Editing a minibinder against a putative pre-16S rRNA nuclease

A leucine on a target loop, met by side chains from both helices of the binder, was the most distinctive residue of this site. The target was the putative pre-16S rRNA nuclease of a Planctomycetota bacterium, and its partner was a 65-residue minibinder. Every structure and binding outcome described here was predicted by computation, and none was measured.

Target sequence: MRNAGAALALDLGAKRCGLAVTDALRLSLQPLDALPHGLEDPRLADALASLFDERDLCTFVLGLPLNMDGSEGPAAQAVRACGARLAARFPAVRVTYQDERLSSKEAEELLREQGLHGRKARAARDSASALVILRDWIRAQEP

Starting binder: PVDFANPTPADRRKVRRLIRAAISSFLFFLDLNRGKGGRLNASPEETMAFLDRIVAKVMRLAQEP

This is the structural model for those sequences.
């Protein structure tokens, strides 16, 4: 059942990883606190494995930082290398990639739409790009 | 599609997965809308509307081949 199961979006930085997750029917999104582990940190996978114990994940969605012309540079290549390591560590979870060009503008708008109140406000700010990555990925899955 | 009148073993597995997903989706909604002190920030109307979305999604997925 390819259109069901939770998906976890990763905004992989050098020193941190923003996170956002769907419910199992992909009807809702929520931000999670960012992990203090970047794309080359060997502790990242262990931190993500803790999230599996609490969630039924089907898919990682990694933000892919393409050049503005759509080509892949060193940043995108580093993300793909991280994705390969995650695929090896979590063979039951698909690893997919989502183009994140211009995502920072949409992250600001998404924060306004989600509101600035509630206990998720810090996670929304720290993982705003991951929310946009996840929303865009879900929209691409819908006919 | 799930044949509700004469379900195959694959149909029964699919329905079980959909029920688990529905329960998980509702718990996610409760967590997403958990306010300060554990209070629910969603009205009864908003909660019922979300449950309607869950049912609609489950029924749509059950009809997919």
């Amino acid at each position: 059942m390819r259109n069901a199961g939770a998906a976890l979006a990763l905004d992989l930085g050098a020193k941190r990883c923003g996170l956002a997750v769907t419910d199992a029917l992909r009807l809702s999104l929520q931000p999670l606190d960012a992990l203090p582990h970047g794309l080359e940190d060997p502790r990242l996978a262990d931190a993500l494995a803790s999230l599996f114990d609490e969630r039924d994940l089907c898919t990682f969605v990694l933000g892919l930082p393409l050049n503005m012309d759509g080509s892949e540079g060193p940043a995108a290549q580093a993300v793909r290398a991280c994705g390969a390591r995650l695929a090896a560590r979590f063979p039951a979870v698909r690893v997919t990639y989502q183009d994140e060009r211009l995502s920072s503008k949409e992250a600001e708008e998404l924060l306004r739409e989600q509101g600035l109140h509630g206990r998720k406000a810090r996670a929304a700010r720290d993982s705003a790009s991951a929310l946009v990555i996840l929303r865009d990925w879900i929209r691409a899955q819908e006919p | 599609p799930v044949d509700f009148a004469n379900p195959t073993p694959a149909d029964r597995r699919k329905v079980r997965r959909l029920i688990r997903a529905a329960i998980s989706s509702f718990l996610f909604f409760l967590d997403l809308n958990r306010g300060k002190g554990g209070r629910l920030n969603a009205s009864p109307e908003e909660t019922m509307a979300f449950l309607d979305r869950i049912v609609a999604k489950v029924m749509r997925l059950a009809q997919e081949p």

That leucine was target Leu25. The binder's first helix ran from target Met1 past Leu25 to the stretch around Gln30, while its second helix lay against target Leu27, Leu25 and Met1. Each design was made from the best one so far, the parent, and compared with it.

The first edit, F28K, replaced a first-helix phenylalanine that rested against target Val21, Thr22, Asp23, Ser28, Leu29 and Gln30. Predicted affinity decreased. The lysine touched Asp23 and hydrogen-bonded to Gln30, but a slender, charged chain probably could not cover this patch as the ring had.

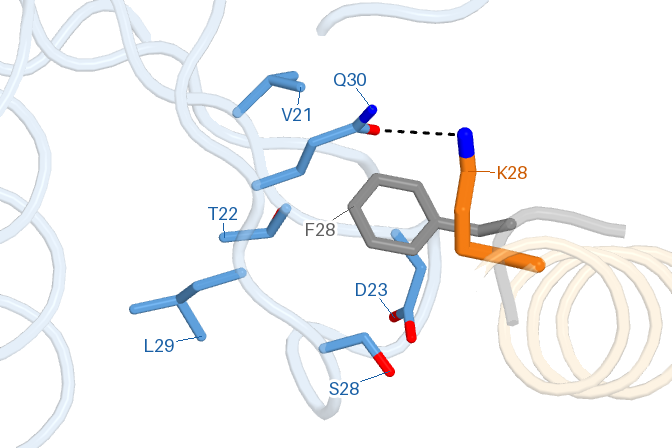
F28K beside target Val21 to Asp23 and Ser28 to Gln30, with the old side chain gray, the new one orange and target residues blue. The close-ups each come from a single predicted structure, whose polar contacts are dashed; the text counts only contacts that most of the models share.

L61P changed a second-helix leucine that lay against target Met1. The design was a far poorer predicted binder and could not be placed reliably on the target. Proline lacks a backbone amide hydrogen, so it may have disturbed the helix as well as removing a hydrophobic contact.

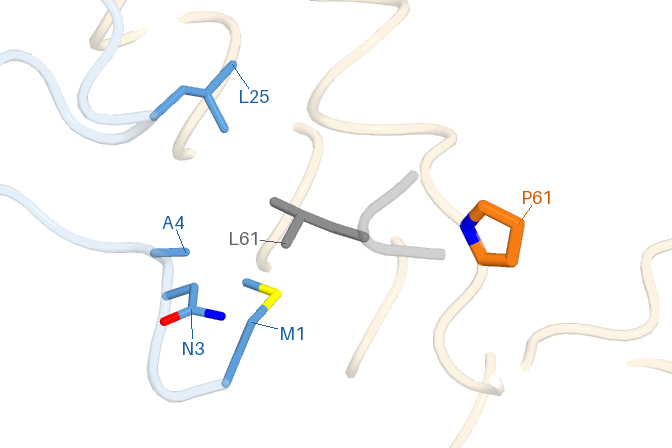
L61P laid onto the parent's pose, near target Met1, Asn3, Ala4 and Leu25.

Binder Ile54 sat against target Leu25 and Leu27. With I54Y, the modelled interface deteriorated sharply, and no dependable binding arrangement emerged. A large ring with a polar tip was probably hard to accommodate beside these leucines.

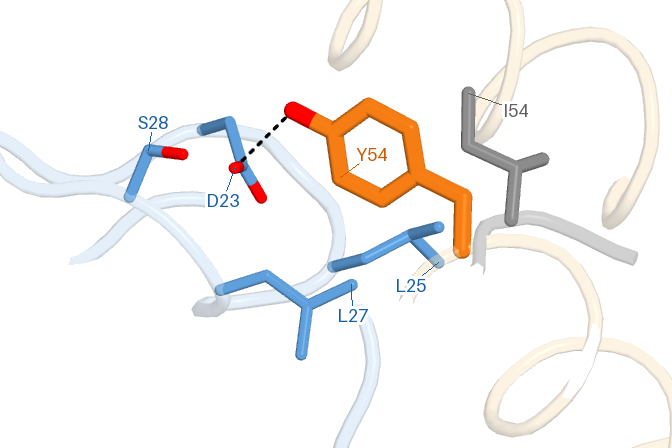
I54Y with target Asp23, Leu25, Leu27 and Ser28.

V58R, a turn farther along, replaced a valine that only grazed target Leu25. Predicted affinity decreased steeply. The binder's placement became uncertain, so I can only infer that a long, charged side chain fitted badly so near the hydrophobic contacts.

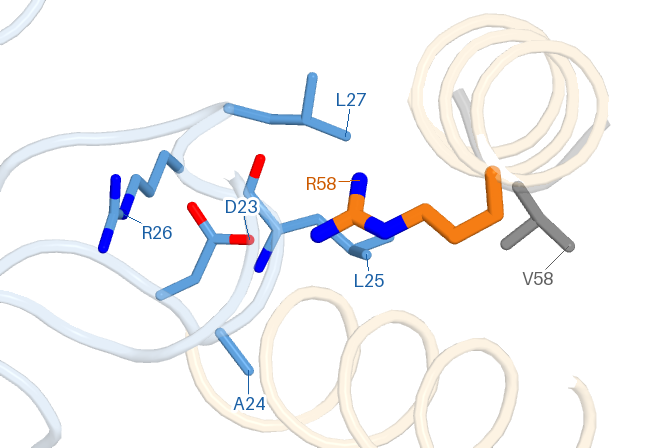
V58R superimposed on the parent's pose, beside target Asp23 to Leu27.

I54T returned to the isoleucine on target Leu25 and Leu27, and gave a much poorer predicted binder. Threonine kept only Leu27, and binder Leu18 lost its contact with target Met1. Threonine branches as isoleucine does, which suggests that its smaller size or its hydroxyl was the difficulty.

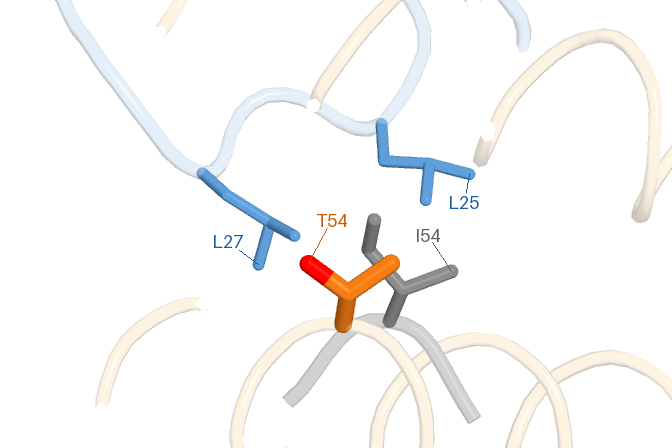
I54T next to target Leu25 and Leu27.

A22G removed a first-helix methyl group that brushed target Leu25. The modelled interface deteriorated. Glycine remained just in reach of Leu25, and binder Ser25 gained a hydrogen bond to that leucine's backbone, but binder Leu18 came away from target Met1. Glycine's flexibility may have loosened the helix.

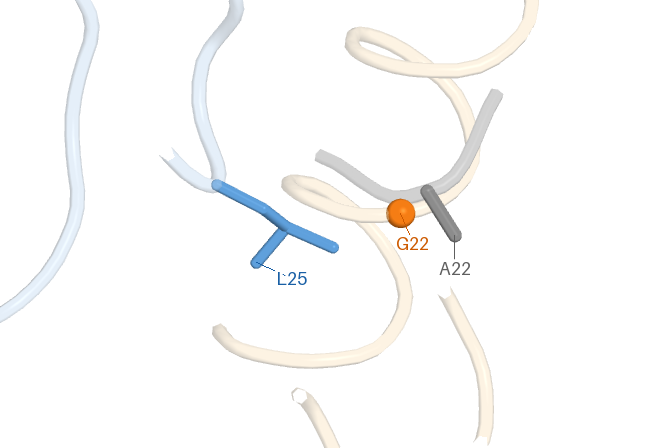
A22G beside target Leu25.

In I54L, the isoleucine touching target Leu25 and Leu27 became its isomer. Predicted affinity was essentially unchanged, and the starting design remained the parent. Like threonine, leucine contacted only Leu27, so losing Leu25 could hardly explain the threonine result alone. Retaining aliphatic bulk seemed to matter more.

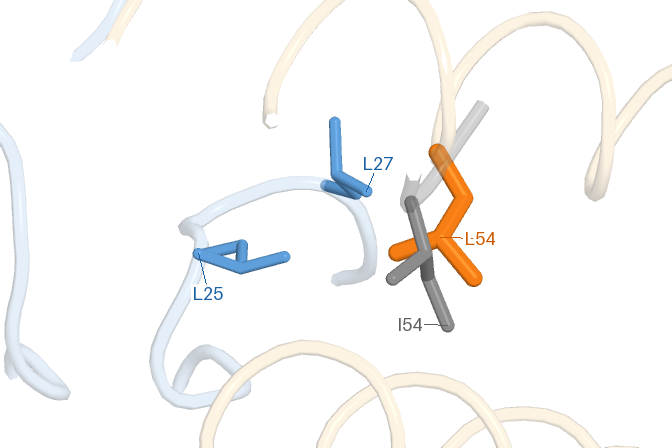
I54L with target Leu25 and Leu27.

A21M lengthened a first-helix alanine that rested on target Leu25. This design was a better predicted binder and became the parent. Methionine kept Leu25 and also reached target Ala4 and Ala24, probably burying nonpolar surface that a methyl group had left uncovered.

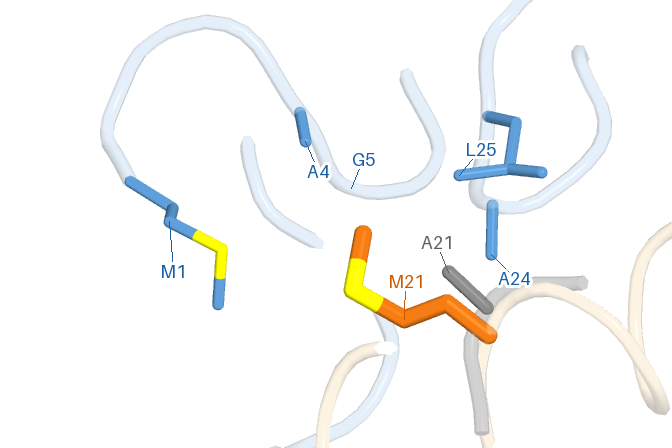
A21M among target Met1, Ala4, Gly5, Ala24 and Leu25.

A49E put a charge on the second helix, where the alanine had no consistent contact with the target. The modelled interface was about as good as before, and the edit was not kept. Glutamate found no steady partner either, presumably facing solvent.

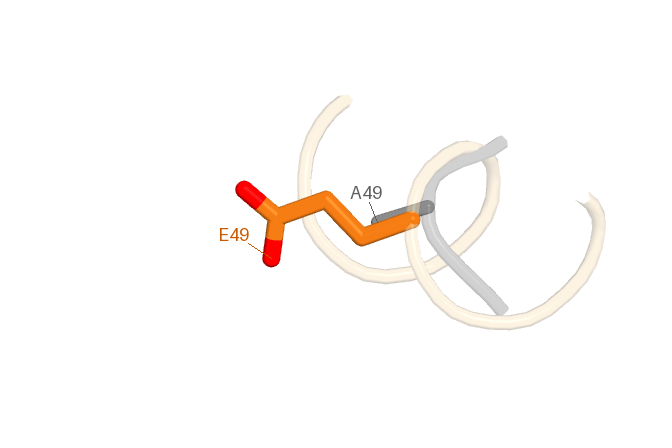
A49E, with no target residue close enough to draw.

F28L substituted an aliphatic side chain for the ring spanning target Val21 to Asp23 and Ser28 to Gln30. The result was a poorer predicted binder. Leucine reached only Asp23 and Ser28, and binder Arg53 lost its hydrogen bond to the backbone of target Leu27. Hydrophobicity without the ring's breadth was apparently insufficient.

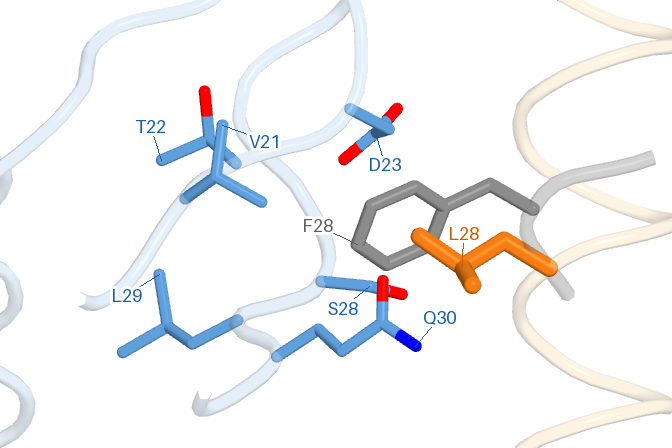
F28L against target Val21 to Asp23 and Ser28 to Gln30.

Binder Leu32 leaned on target Gln30, and L32M left predicted affinity about level. Methionine touched target Ser28 as well as Gln30, but the addition brought no clear benefit, and the parent kept its leucine.

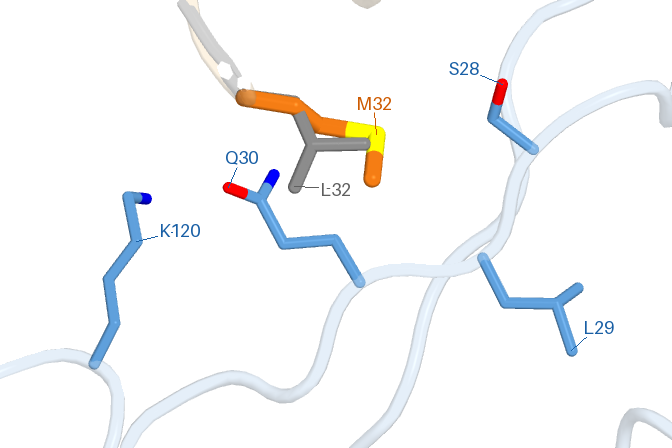
L32M near target Ser28, Leu29, Gln30 and Lys120.

L61K replaced the leucine that, in this parent, contacted target Met1 and Ala4. The modelled interface deteriorated severely. Lysine lay against target Leu25 instead, and binder Arg17 and Leu18 both lost Met1. Since lysine suits helices, this and the proline result together suggested that a nonpolar side chain here helped hold the target's N-terminus.

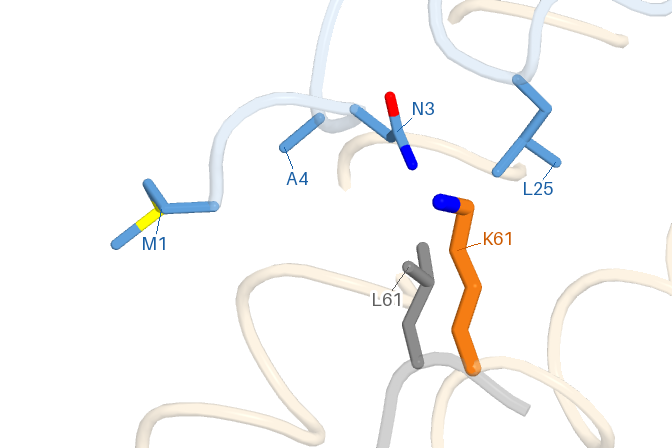
L61K with target Met1, Asn3, Ala4 and Leu25.

At the end of the first helix, N33L changed an asparagine with no lasting target contact. Predicted affinity decreased. Leucine made no such contact either, although new hydrogen bonds appeared elsewhere, including from the backbone of binder Gly35 and Lys36 to target His117. The contacts did not explain the decline.

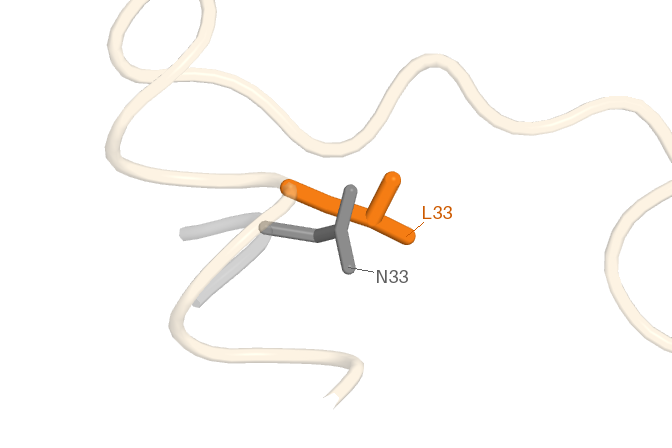
N33L, with no target residue within drawing distance.

F28H tried a smaller, polar ring in place of the phenylalanine covering target Val21 to Asp23 and Ser28 to Gln30. It made a poorer predicted binder. Histidine touched Asp23 and Gln30 and hydrogen-bonded to Ser28 and Gln30. Like lysine and leucine, however, it gave up Val21, Thr22 and Leu29, and the polar bonds apparently did not compensate.

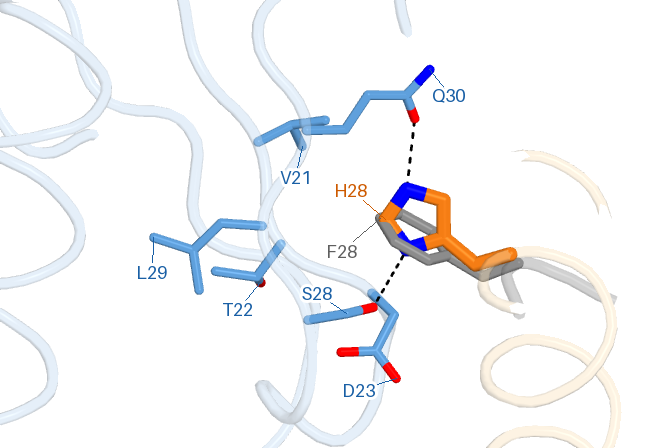
F28H beside target Val21 to Asp23 and Ser28 to Gln30.

F29W enlarged the neighbouring binder phenylalanine, which had no persistent contact with the target. The modelled interface improved, and the edit joined A21M in the parent. Tryptophan only skimmed target Ser28, too little to account for the gain. It may have steadied the binder's own packing, but that is conjecture.

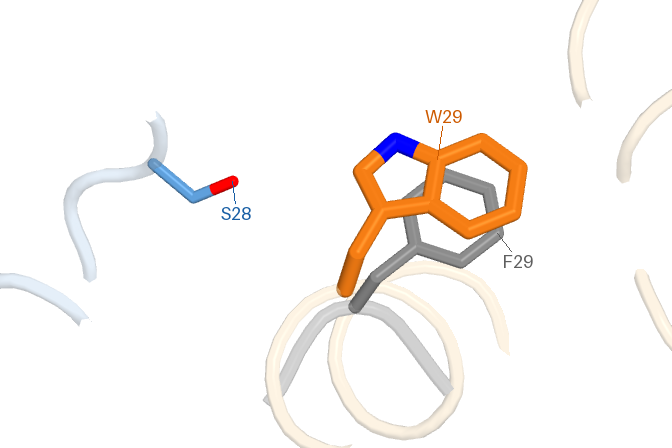
F29W near target Ser28.

V55I added a carbon to a second-helix valine that did not regularly touch the target. Predicted affinity hardly moved, and the edit was left behind. Isoleucine likewise stayed out of the interface, which probably explains the tolerance.

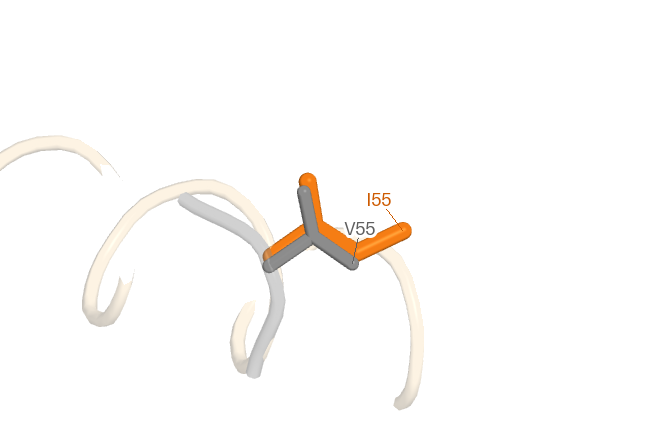
V55I, with no target residue near enough to show.

I54F placed a ring where the current parent's isoleucine rested on target Leu25. Predicted affinity decreased. Phenylalanine contacted both Leu25 and Leu27, but binder Lys57 lost its hydrogen bond to the Leu25 backbone. Taken with tyrosine, this suggested that aromatic bulk fitted poorly here even without a hydroxyl.

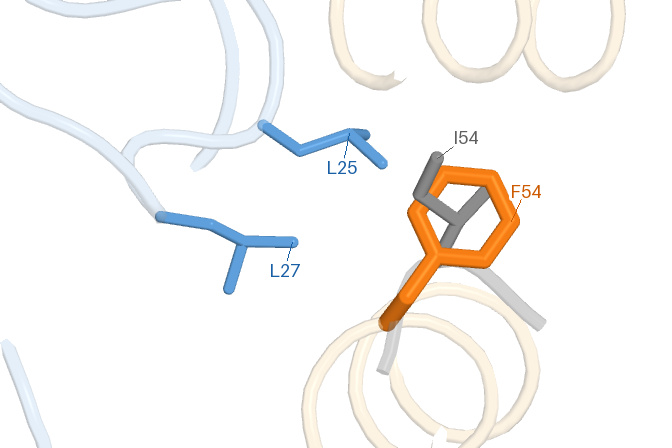
I54F against target Leu25 and Leu27.

M21Y exchanged the methionine lying on target Ala4, Ala24 and Leu25. The design was neither a better nor a poorer predicted binder, so methionine stayed. Tyrosine retained those contacts and added target Met1 and Gly5, while binder Arg20 formed a salt bridge with target Asp56. Methionine may already have captured most of the benefit of filling this space.

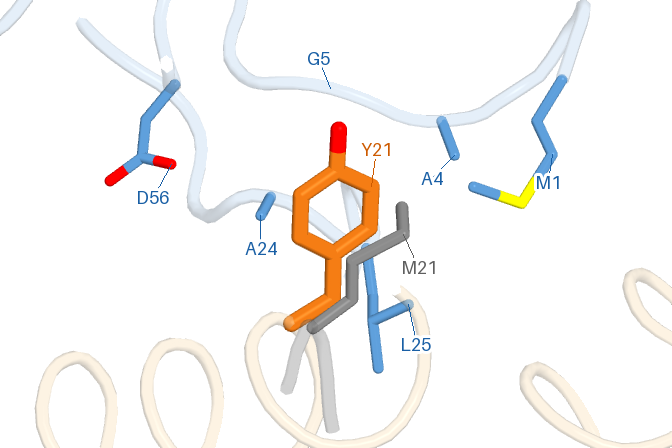
M21Y with target Met1, Ala4, Gly5, Ala24, Leu25 and Asp56.

F50L trimmed a second-helix phenylalanine that pressed on target Leu27. The modelled interface fared about the same, and the parent was retained. Leucine made only a glancing contact with target Ser28, implying that the ring's contact with Leu27 was dispensable.

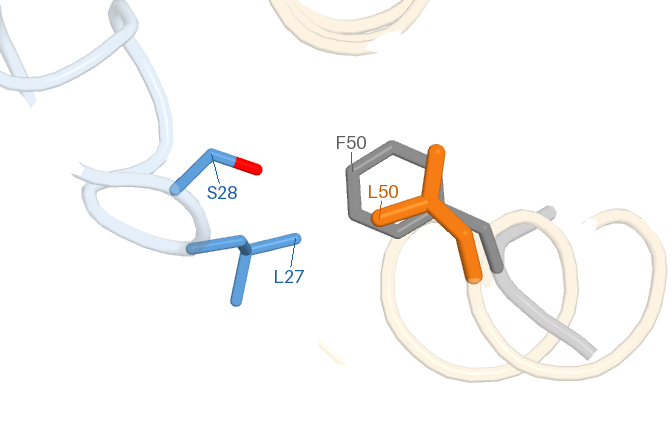
F50L beside target Leu27 and Ser28.

The best design overall was A21M/F29W, a far better predicted binder than the starting design, with a confidently modelled interface.

Final binder: PVDFANPTPADRRKVRRLIRMAISSFLFWLDLNRGKGGRLNASPEETMAFLDRIVAKVMRLAQEP

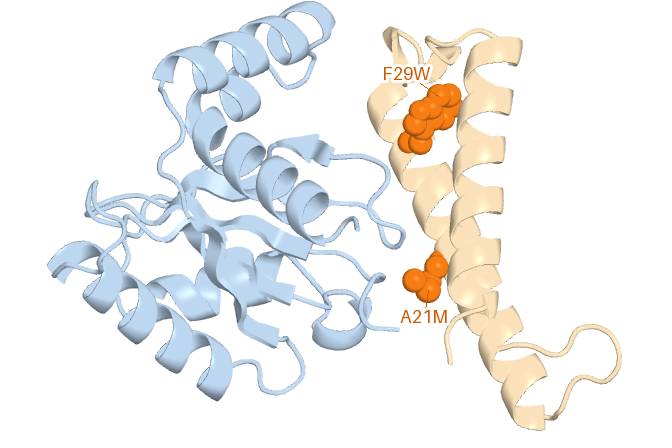
The final complex, with the target pale blue, the binder pale orange and the A21M/F29W side chains as orange spheres.

The predictions favored a binder that surrounded the target's Leu25 loop and met its N-terminus with well-fitted nonpolar side chains. On the binder, position 28 did best with phenylalanine's broad ring, position 54 with isoleucine or leucine, and position 61 with leucine against target Met1 and Ala4. Position 21 benefited from a side chain long enough to reach target Ala4 and Ala24, methionine and tyrosine serving about equally. Tryptophan was preferred at 29, for reasons the contacts left open. Around these, binder Ser25 hydrogen-bonded to target Asp23, and binder Arg53 and Lys57 to the loop's backbone, although no edit tested those residues directly.

The models disfavored a positive charge at binder positions 28, 58 and 61, leucine or histidine at 28, threonine or an aromatic ring at 54, glycine at 22, proline at 61 and leucine at 33. They tolerated the edits tried at 32, 49, 50 and 55, and extra contacts alone were no assurance of higher predicted affinity.